Student: What is the target, and where does the antibody sit on it?

Tutor: It is a DUF5655 domain-containing protein from Eubacteriales, possibly just one domain of it. The site spans strands, loops and helices, mixing aromatic side chains with charged ones.

Student: Here is the target sequence: MMDTNGEIEQYLDKYSDEIREMFMEIRKTVVEAGLDRVEERMWAKLPSYYVNERFVRVIPFKDHINIEASTLVKFANDLTQYKITPKGMLQIYTSQQIPKEILALVFKETFFG

And the starting antibody Fv: VH: EVQLQESGPSLVKPSQTLSLTCSVTGDSITNGMWSWIRKFPGNKLEYMGYIDYDGDTYYHPSLKSRISITRDTSKNQHYLQLSSVTTEDTATYYCANLGLDYWGEGTLVTVSA VL: DIVLTQSPATLSVTPGDSVSLSCRASQSVGIALHWYQQKSHESPRLLIKYASYLNSGIPSRFSGSGSGTDFTLSINSVETEDFGMYFCQQERDFPFTFGGGTKLEIK

Folding the sequences together gives this model.
Amino acid sequence: MMDTNGEIEQYLDKYSDEIREMFMEIRKTVVEAGLDRVEERMWAKLPSYYVNERFVRVIPFKDHINIEASTLVKFANDLTQYKITPKGMLQIYTSQQIPKEILALVFKETFFG
Amino acid sequence: EVQLQESGPSLVKPSQTLSLTCSVTGDSITNGMWSWIRKFPGNKLEYMGYIDYDGDTYYHPSLKSRISITRDTSKNQHYLQLSSVTTEDTATYYCANLGLDYWGEGTLVTVSA
Amino acid sequence: DIVLTQSPATLSVTPGDSVSLSCRASQSVGIALHWYQQKSHESPRLLIKYASYLNSGIPSRFSGSGSGTDFTLSINSVETEDFGMYFCQQERDFPFTFGGGTKLEIK
Repeated sequence: MMDTNGEIEQYLDKYSDEIREMFMEIRKTVVEAGLDRVEERMWAKLPSYYVNERFVRVIPFKDHINIEASTLVKFANDLTQYKITPKGMLQIYTSQQIPKEILALVFKETFFG
Repeated sequence: EVQLQESGPSLVKPSQTLSLTCSVTGDSITNGMWSWIRKFPGNKLEYMGYIDYDGDTYYHPSLKSRISITRDTSKNQHYLQLSSVTTEDTATYYCANLGLDYWGEGTLVTVSA
Repeated sequence: DIVLTQSPATLSVTPGDSVSLSCRASQSVGIALHWYQQKSHESPRLLIKYASYLNSGIPSRFSGSGSGTDFTLSINSVETEDFGMYFCQQERDFPFTFGGGTKLEIK
């Protein structure tokens, strides 16, 4: 379930239009990968998406978004143009394209793998 | 490469305020969220709190009345203040990012008359 | 607060031995459980993330398993550089908490 009606829009008010558009595109990818079973909830003020105990976080910053998913490292060879932190956070800057196809695979693997 | 380094006094008297600085190099602190952790004698670790990138703070409930975490984005530093210290606050203090991917070297602070 | 209980408190082993360290959570943390190593005079180092994923640069003799409340860190054929403290840490709910640690020491 993804319906937090206005809560996410209000959370995103402090970010640029560019970051908000990126966030909403990634959020849509998360929800689709979770096959409508996704619970959206805030963890430490960070947008988090759960299927049972499995989670993805989508963390906006001023000029980039970090994506936290446990299986990101399995797809590192498909993400060579992006930075992945040691803990497995993918960083996507506003100057970069969102790798939606690879992210969908990452999210499906994280939720159901 | 993101690096963190703690600085501040190694000895503080009871009832005084402990003040530490974390200097961050390799990225702007506005692009991250930053935490303080301490390790007591006897190897107990405590996650003290963090500051998110819009400046809001979150503190361990046991410290809430005495702790302050702040930042100065122009100096690329964030700070810990712990008021009314006692000998029980003797510990090694670490700064880190929120998710604990990157740790400073740590600084021992002894609280003693 | 979620309490993490590590056992045993101390393991005395000979290099080459294989060992398992336990971490038990007072309530489910799903897979939001990480393992750190801290050697004397060093900062903690992330070994295992999300219960079972080996962090980059960590030797493959380290592995992790479990979910929910019961977690295990395994070291296959302990080497001399492995001696030190091992901590589990939950990242499910704030305040984030650490276990009390297991000391791995030479017999």

Tutor: Numbering runs sequentially along each chain. Antibody residues carry VH or VL; the rest are the target's. All structures and effects here are computed predictions, untested by experiment. Each step is compared with the baseline, the best design so far.

Student: What does VL A32W do?

Tutor: The alanine in CDR-L1 rests against F55. The change is predicted to be strongly deleterious, leaving no reliable binding pose. Tryptophan probably needs more room than there is.

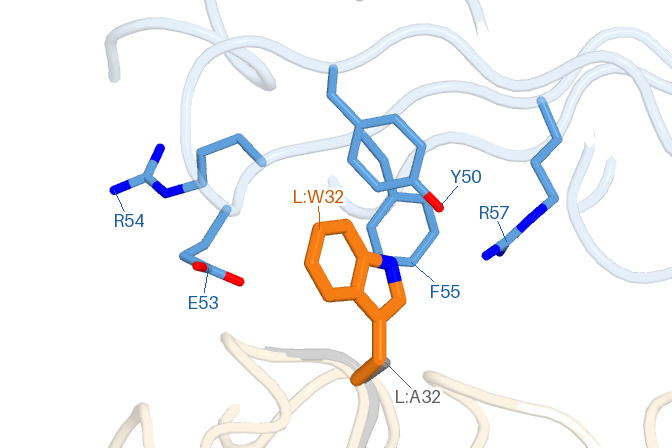
VL A32W overlaid on the baseline pose near target E53 and F55, with the old side chain gray, the new one orange and target residues blue. Dashes in these pictures mark polar contacts in a single prediction; the text counts only contacts that most of the models share.

Student: And VH G32I?

Tutor: This CDR-H1 glycine only grazes F61. Isoleucine is predicted to be deleterious, and the pose becomes uncertain. Its branching close to the backbone may suit the loop poorly.

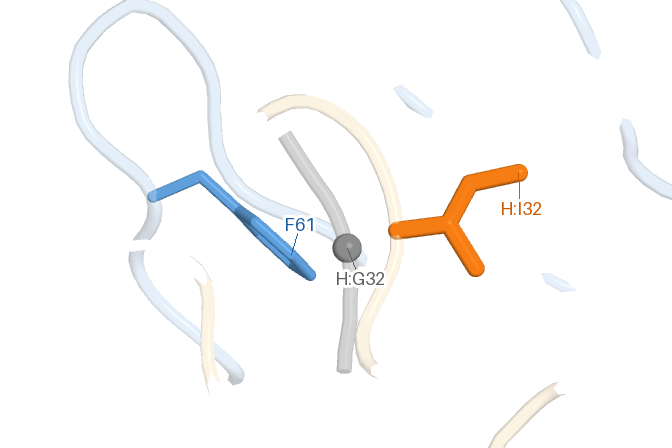
VH G32I beside target F61.

Student: What about VL N55Q/E91D?

Tutor: VL N55 brushes P86 and K87. VL E91 forms a salt bridge with K87, lies near E68, and touches W43, hydrogen-bonding to it through the backbone. The pair is predicted to be deleterious, with no dependable pose. Aspartate may fall short of K87, but this step cannot separate the changes.

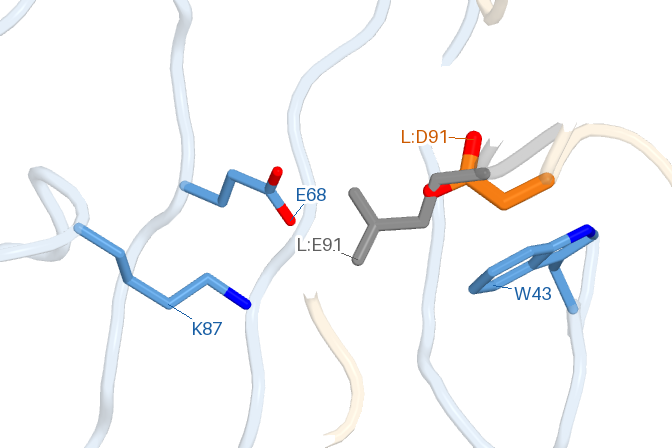
VL E91D with target W43, E68 and K87.

Student: How does VH Y58K fare?

Tutor: The CDR-H2 tyrosine lies against K45. Lysine is predicted to be beneficial and enters the baseline. It makes no lasting target contact, so the contacts don't explain the gain.

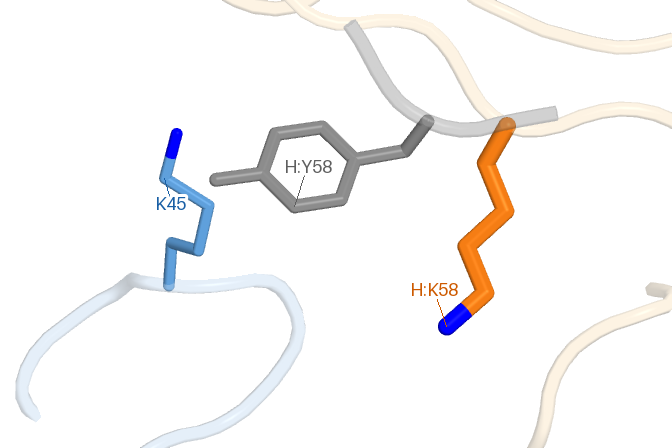
VH Y58K near target K45.

Student: Next, VL F96W?

Tutor: This CDR-L3 phenylalanine leans on W43. The prediction is strongly deleterious, without a settled pose. The larger ring may crowd the target's tryptophan.

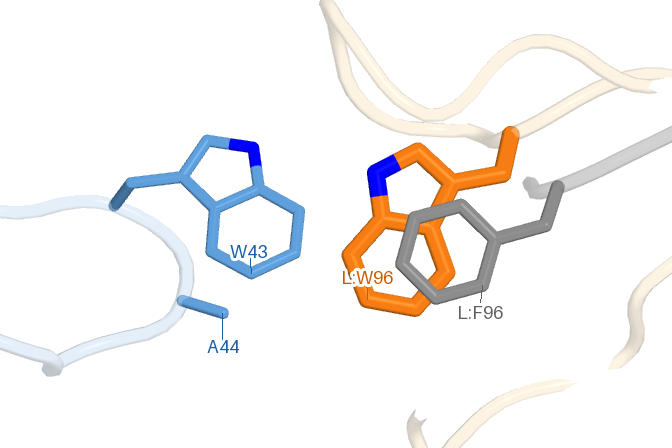
VL F96W with target W43 and A44.

Student: And VL A32V?

Tutor: In this baseline the alanine touches F55 lightly. Valine is predicted to be strongly deleterious, with no clear pose. Together with the tryptophan result, that suggests space for only a small residue.

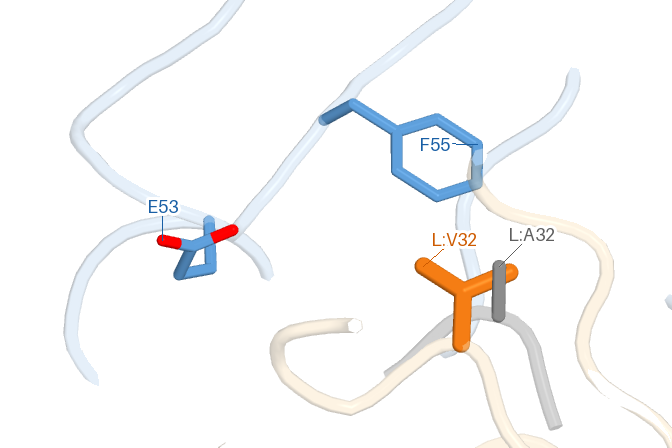
VL A32V near target E53 and F55.

Student: What happens with VH Y53D/D101E and VL Y50Q?

Tutor: VH Y53 hydrogen-bonds to Y11 and contacts L46, I59 and F61. VH D101 touches K87 and bonds to its backbone. VL Y50 covers F55, E68 and S70, hydrogen-bonding to E68 and the K87 backbone. The set is predicted to be strongly deleterious, and the pose is unresolved. Losing two well-connected rings is a plausible cause.

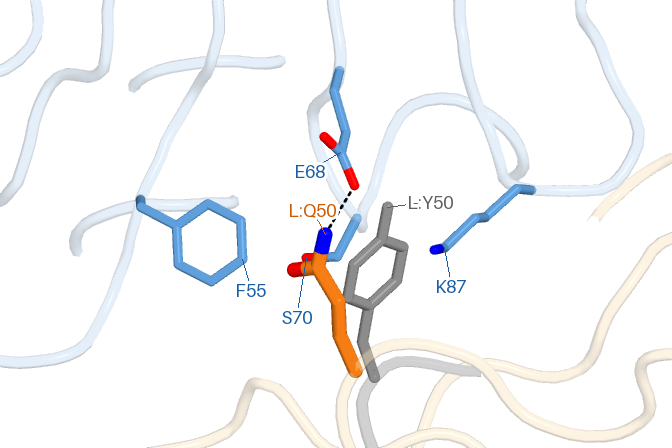
VL Y50Q with target F55, E68, S70 and K87.

Student: And VL H34R/Y50F?

Tutor: VL H34 sits against K87, and VL Y50 makes the contacts just described. Together the changes are predicted to be strongly deleterious, giving no trustworthy pose. Arginine could repel K87, while phenylalanine lacks the hydroxyl for bonding to E68; either could matter.

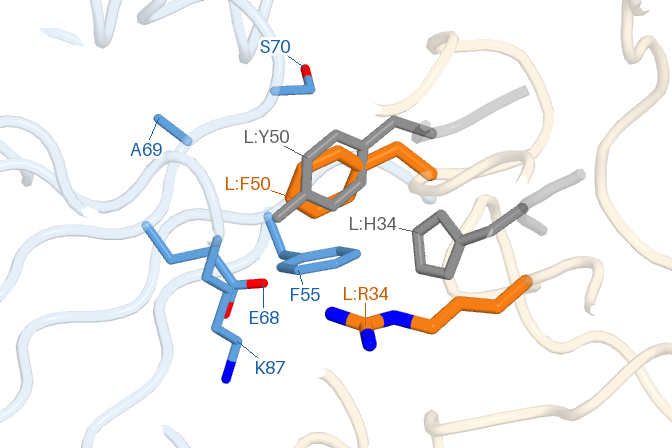
VL H34R/Y50F with target F55, E68, S70 and K87.

Student: What about VH N31S/D101Y?

Tutor: VH N31 touches H64, and VH D101 holds the K87 backbone. This step is predicted to be strongly deleterious, and the antibody's placement is uncertain. Trading a small acid for a ring beside K87 may contribute.

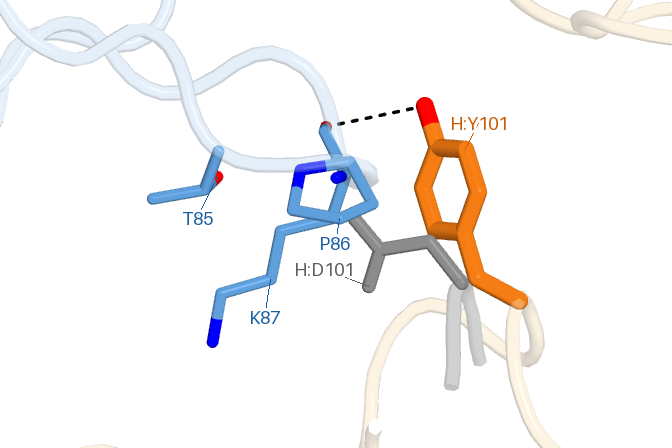
VH D101Y near target T85, P86 and K87.

Student: Then VH Y50V/G99E with VL R92K?

Tutor: VH Y50 skims A44, while the backbones of VH G99 and VL R92 bond to K87 and W43, respectively. The combination is predicted to be strongly deleterious. With no reliable pose to inspect, the cause stays open.

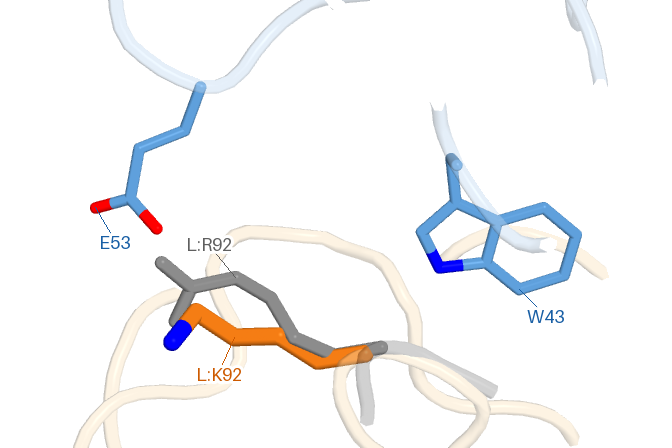
VL R92K overlaid on the baseline pose, with target W43 and E53.

Student: How about VH Y53E/Y102V?

Tutor: VH Y53 reaches Y11, L46, I59 and F61, and VH Y102 lies on P86. The predicted effect is strongly deleterious, with no stable placement. An acid probably suits that largely hydrophobic patch poorly, though it never replaces VH Y53 alone.

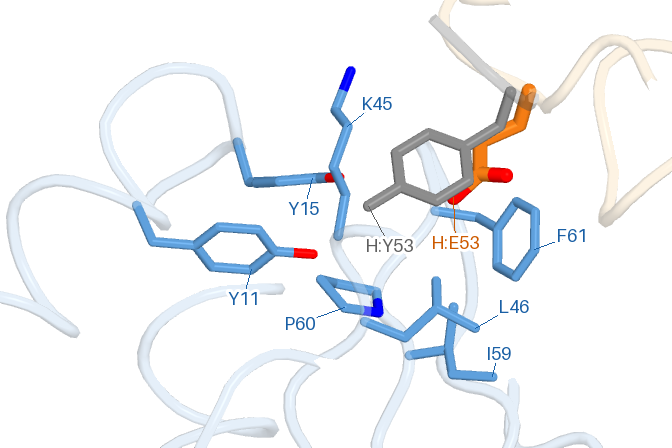
VH Y53E overlaid on the baseline pose, with target Y11, L46, I59 and F61.

Student: And VH G99Q/L100E with VL R92K?

Tutor: VH G99 and VL R92 make those backbone bonds, and VH L100 just reaches K87. The trio is predicted to be beneficial and is carried forward. VH Q99 now contacts W43 and M89, VH E100 hydrogen-bonds to N66 and T85, and VL K92 retains the W43 bond. Some contacts go, including VH D101's bond to K87. CDR-H3 seems to fill the site better, though no single change can take the credit.

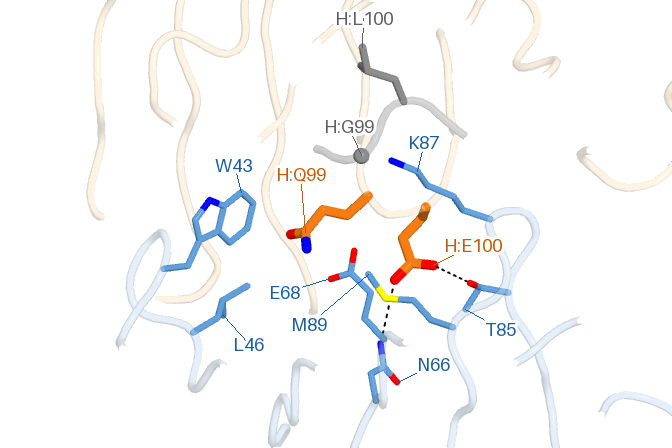
VH G99Q/L100E with target W43, N66, T85, K87 and M89.

Student: What does VH D56G/Y102S with VL Y53D do?

Tutor: VH D56 forms a salt bridge with K45, VH Y102 touches P86, and VL Y53 lies along S70, T71 and K74. The set is predicted to be strongly deleterious. The salt bridge and the P86 contact vanish, and VL D53 only brushes S70 and K74. These losses likely add up.

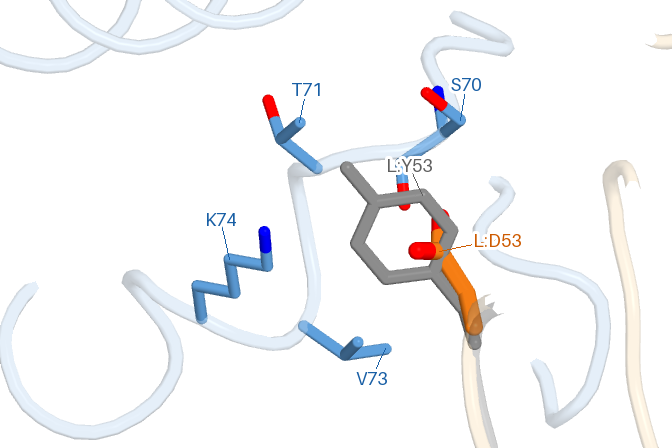
VL Y53D with target S70, T71, V73 and K74.

Student: And VH D101E with VL I31H/Y53R?

Tutor: VH D101 now only skirts P86 and K87, VL I31 touches R54, and VL Y53 covers S70, T71 and K74. The outcome is predicted to be strongly deleterious, with the pose in doubt. Arginine near K74 may be unfavorable, but the other changes could also be responsible.

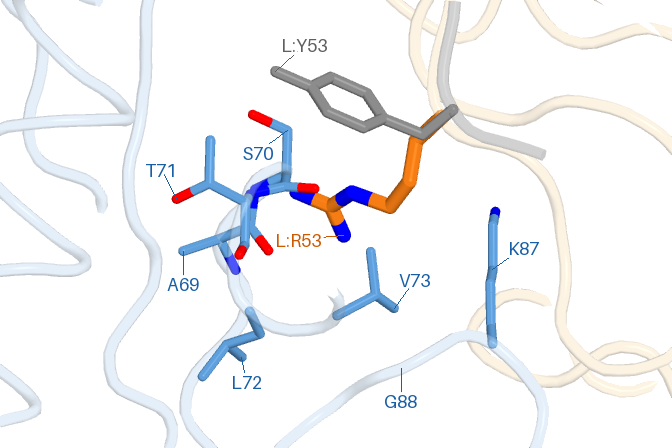
VL Y53R overlaid on the baseline pose, with target S70, T71 and V73.

Student: What about VL E91D alone?

Tutor: The glutamate bonds to W43 through its backbone and pairs with K87, despite nearby E68. Shortening it is predicted to be strongly deleterious. Aspartate keeps the W43 bond but loses the salt bridge, and VH E100 lets go of N66. Reach apparently matters as well as charge.

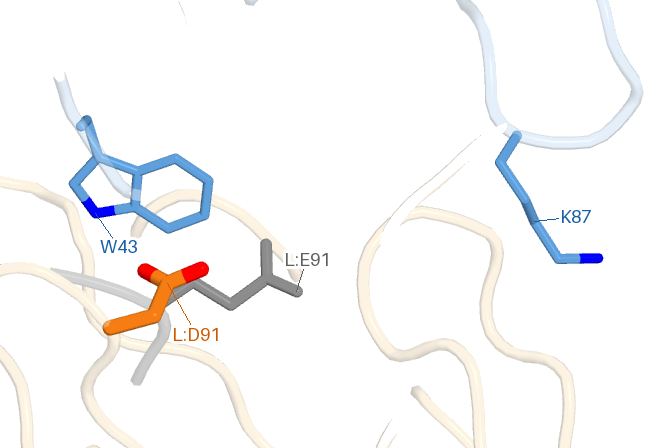
VL E91D with target W43 and K87.

Student: And VL G30E?

Tutor: This glycine's backbone hydrogen-bonds to E53. Glutamate is predicted to be strongly deleterious. It presses against E53, and both that bond and the one from VL S28 to E53 disappear. Neighboring negative charges probably disturb the loop.

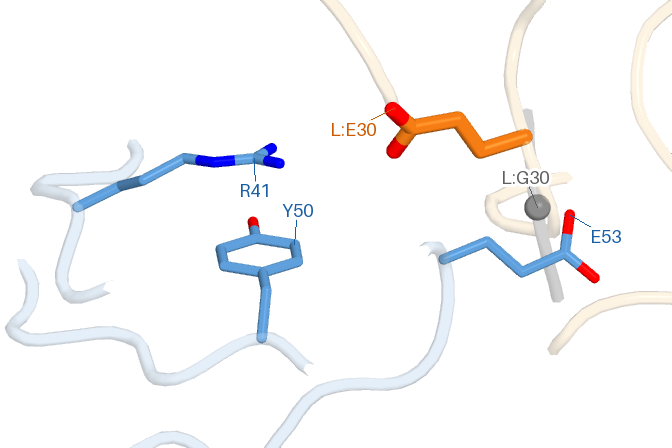
VL G30E with target R41, Y50 and E53.

Student: How does VH G32M with VL F94P fare?

Tutor: VH G32 grazes F61, and VL F94 has no persistent target contact. The pair is predicted to be beneficial and joins the baseline. VH M32 settles against F61 and VH M33 gains W43, while VL P94 stays out of contact. Flexible methionine may fit where branched isoleucine does not, although the proline could contribute indirectly.

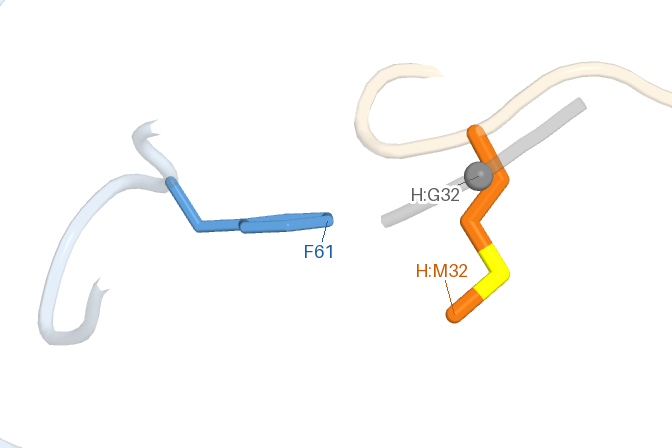
VH G32M beside target F61.

Student: And VH L98M with VL Y50E?

Tutor: VH L98 lightly touches K87; VL Y50 covers F55, E68 and S70 and hydrogen-bonds to E68. This step is predicted to be strongly deleterious. VH M98 gains a backbone bond to K87, but VL E50 swaps the E68 bond for a like-charge approach, the likelier cause. CDR-L1's bonds to E53 also go.

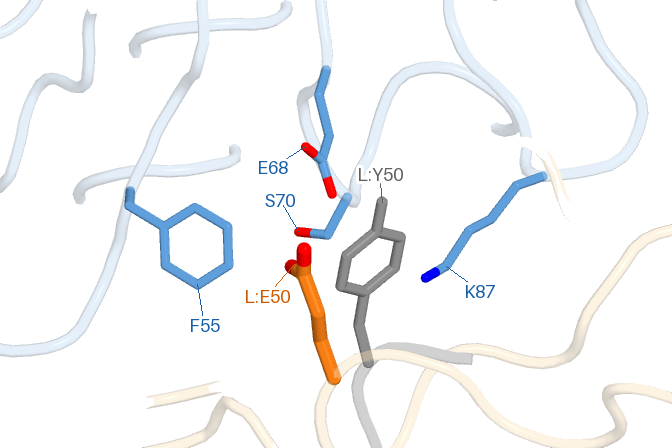
VL Y50E with target F55, E68, S70 and K87.

Student: Which design comes out best?

Tutor: The one carrying VH G32M/Y58K/G99Q/L100E and VL R92K/F94P. It is predicted to be far better than the start, with a confidently modelled interface. Its sequences are: VH: EVQLQESGPSLVKPSQTLSLTCSVTGDSITNMMWSWIRKFPGNKLEYMGYIDYDGDTKYHPSLKSRISITRDTSKNQHYLQLSSVTTEDTATYYCANLQEDYWGEGTLVTVSA VL: DIVLTQSPATLSVTPGDSVSLSCRASQSVGIALHWYQQKSHESPRLLIKYASYLNSGIPSRFSGSGSGTDFTLSINSVETEDFGMYFCQQEKDPPFTFGGGTKLEIK

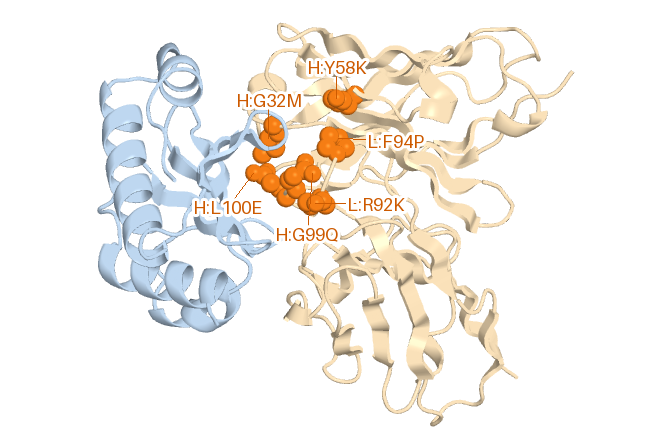
The final complex, with the target pale blue, the antibody pale orange and side chains that differ from the start as orange spheres.

Student: So what does this target want from a binder?

Tutor: The predictions favor acids facing its lysines: VL E91, long enough to reach K87, and VH D52, D54 and D56 around K45 and K14. They favor tyrosines at VL 50, over F55 and E68, at VL 53, along S70 and T71, and at VH 53 and 102, against L46 and P86.

Around W43 they favor VL F96 and VH Q99, with VH E100 bonding to N66 and VH M32 against F61. Support for those VH residues, and for the tyrosines, comes from contacts and combined changes.

They favor keeping VL G30 and A32 small. Avoid extra bulk at VL 96, isoleucine at VH 32, a shorter acid at VL 91, and new acids facing E53 or E68.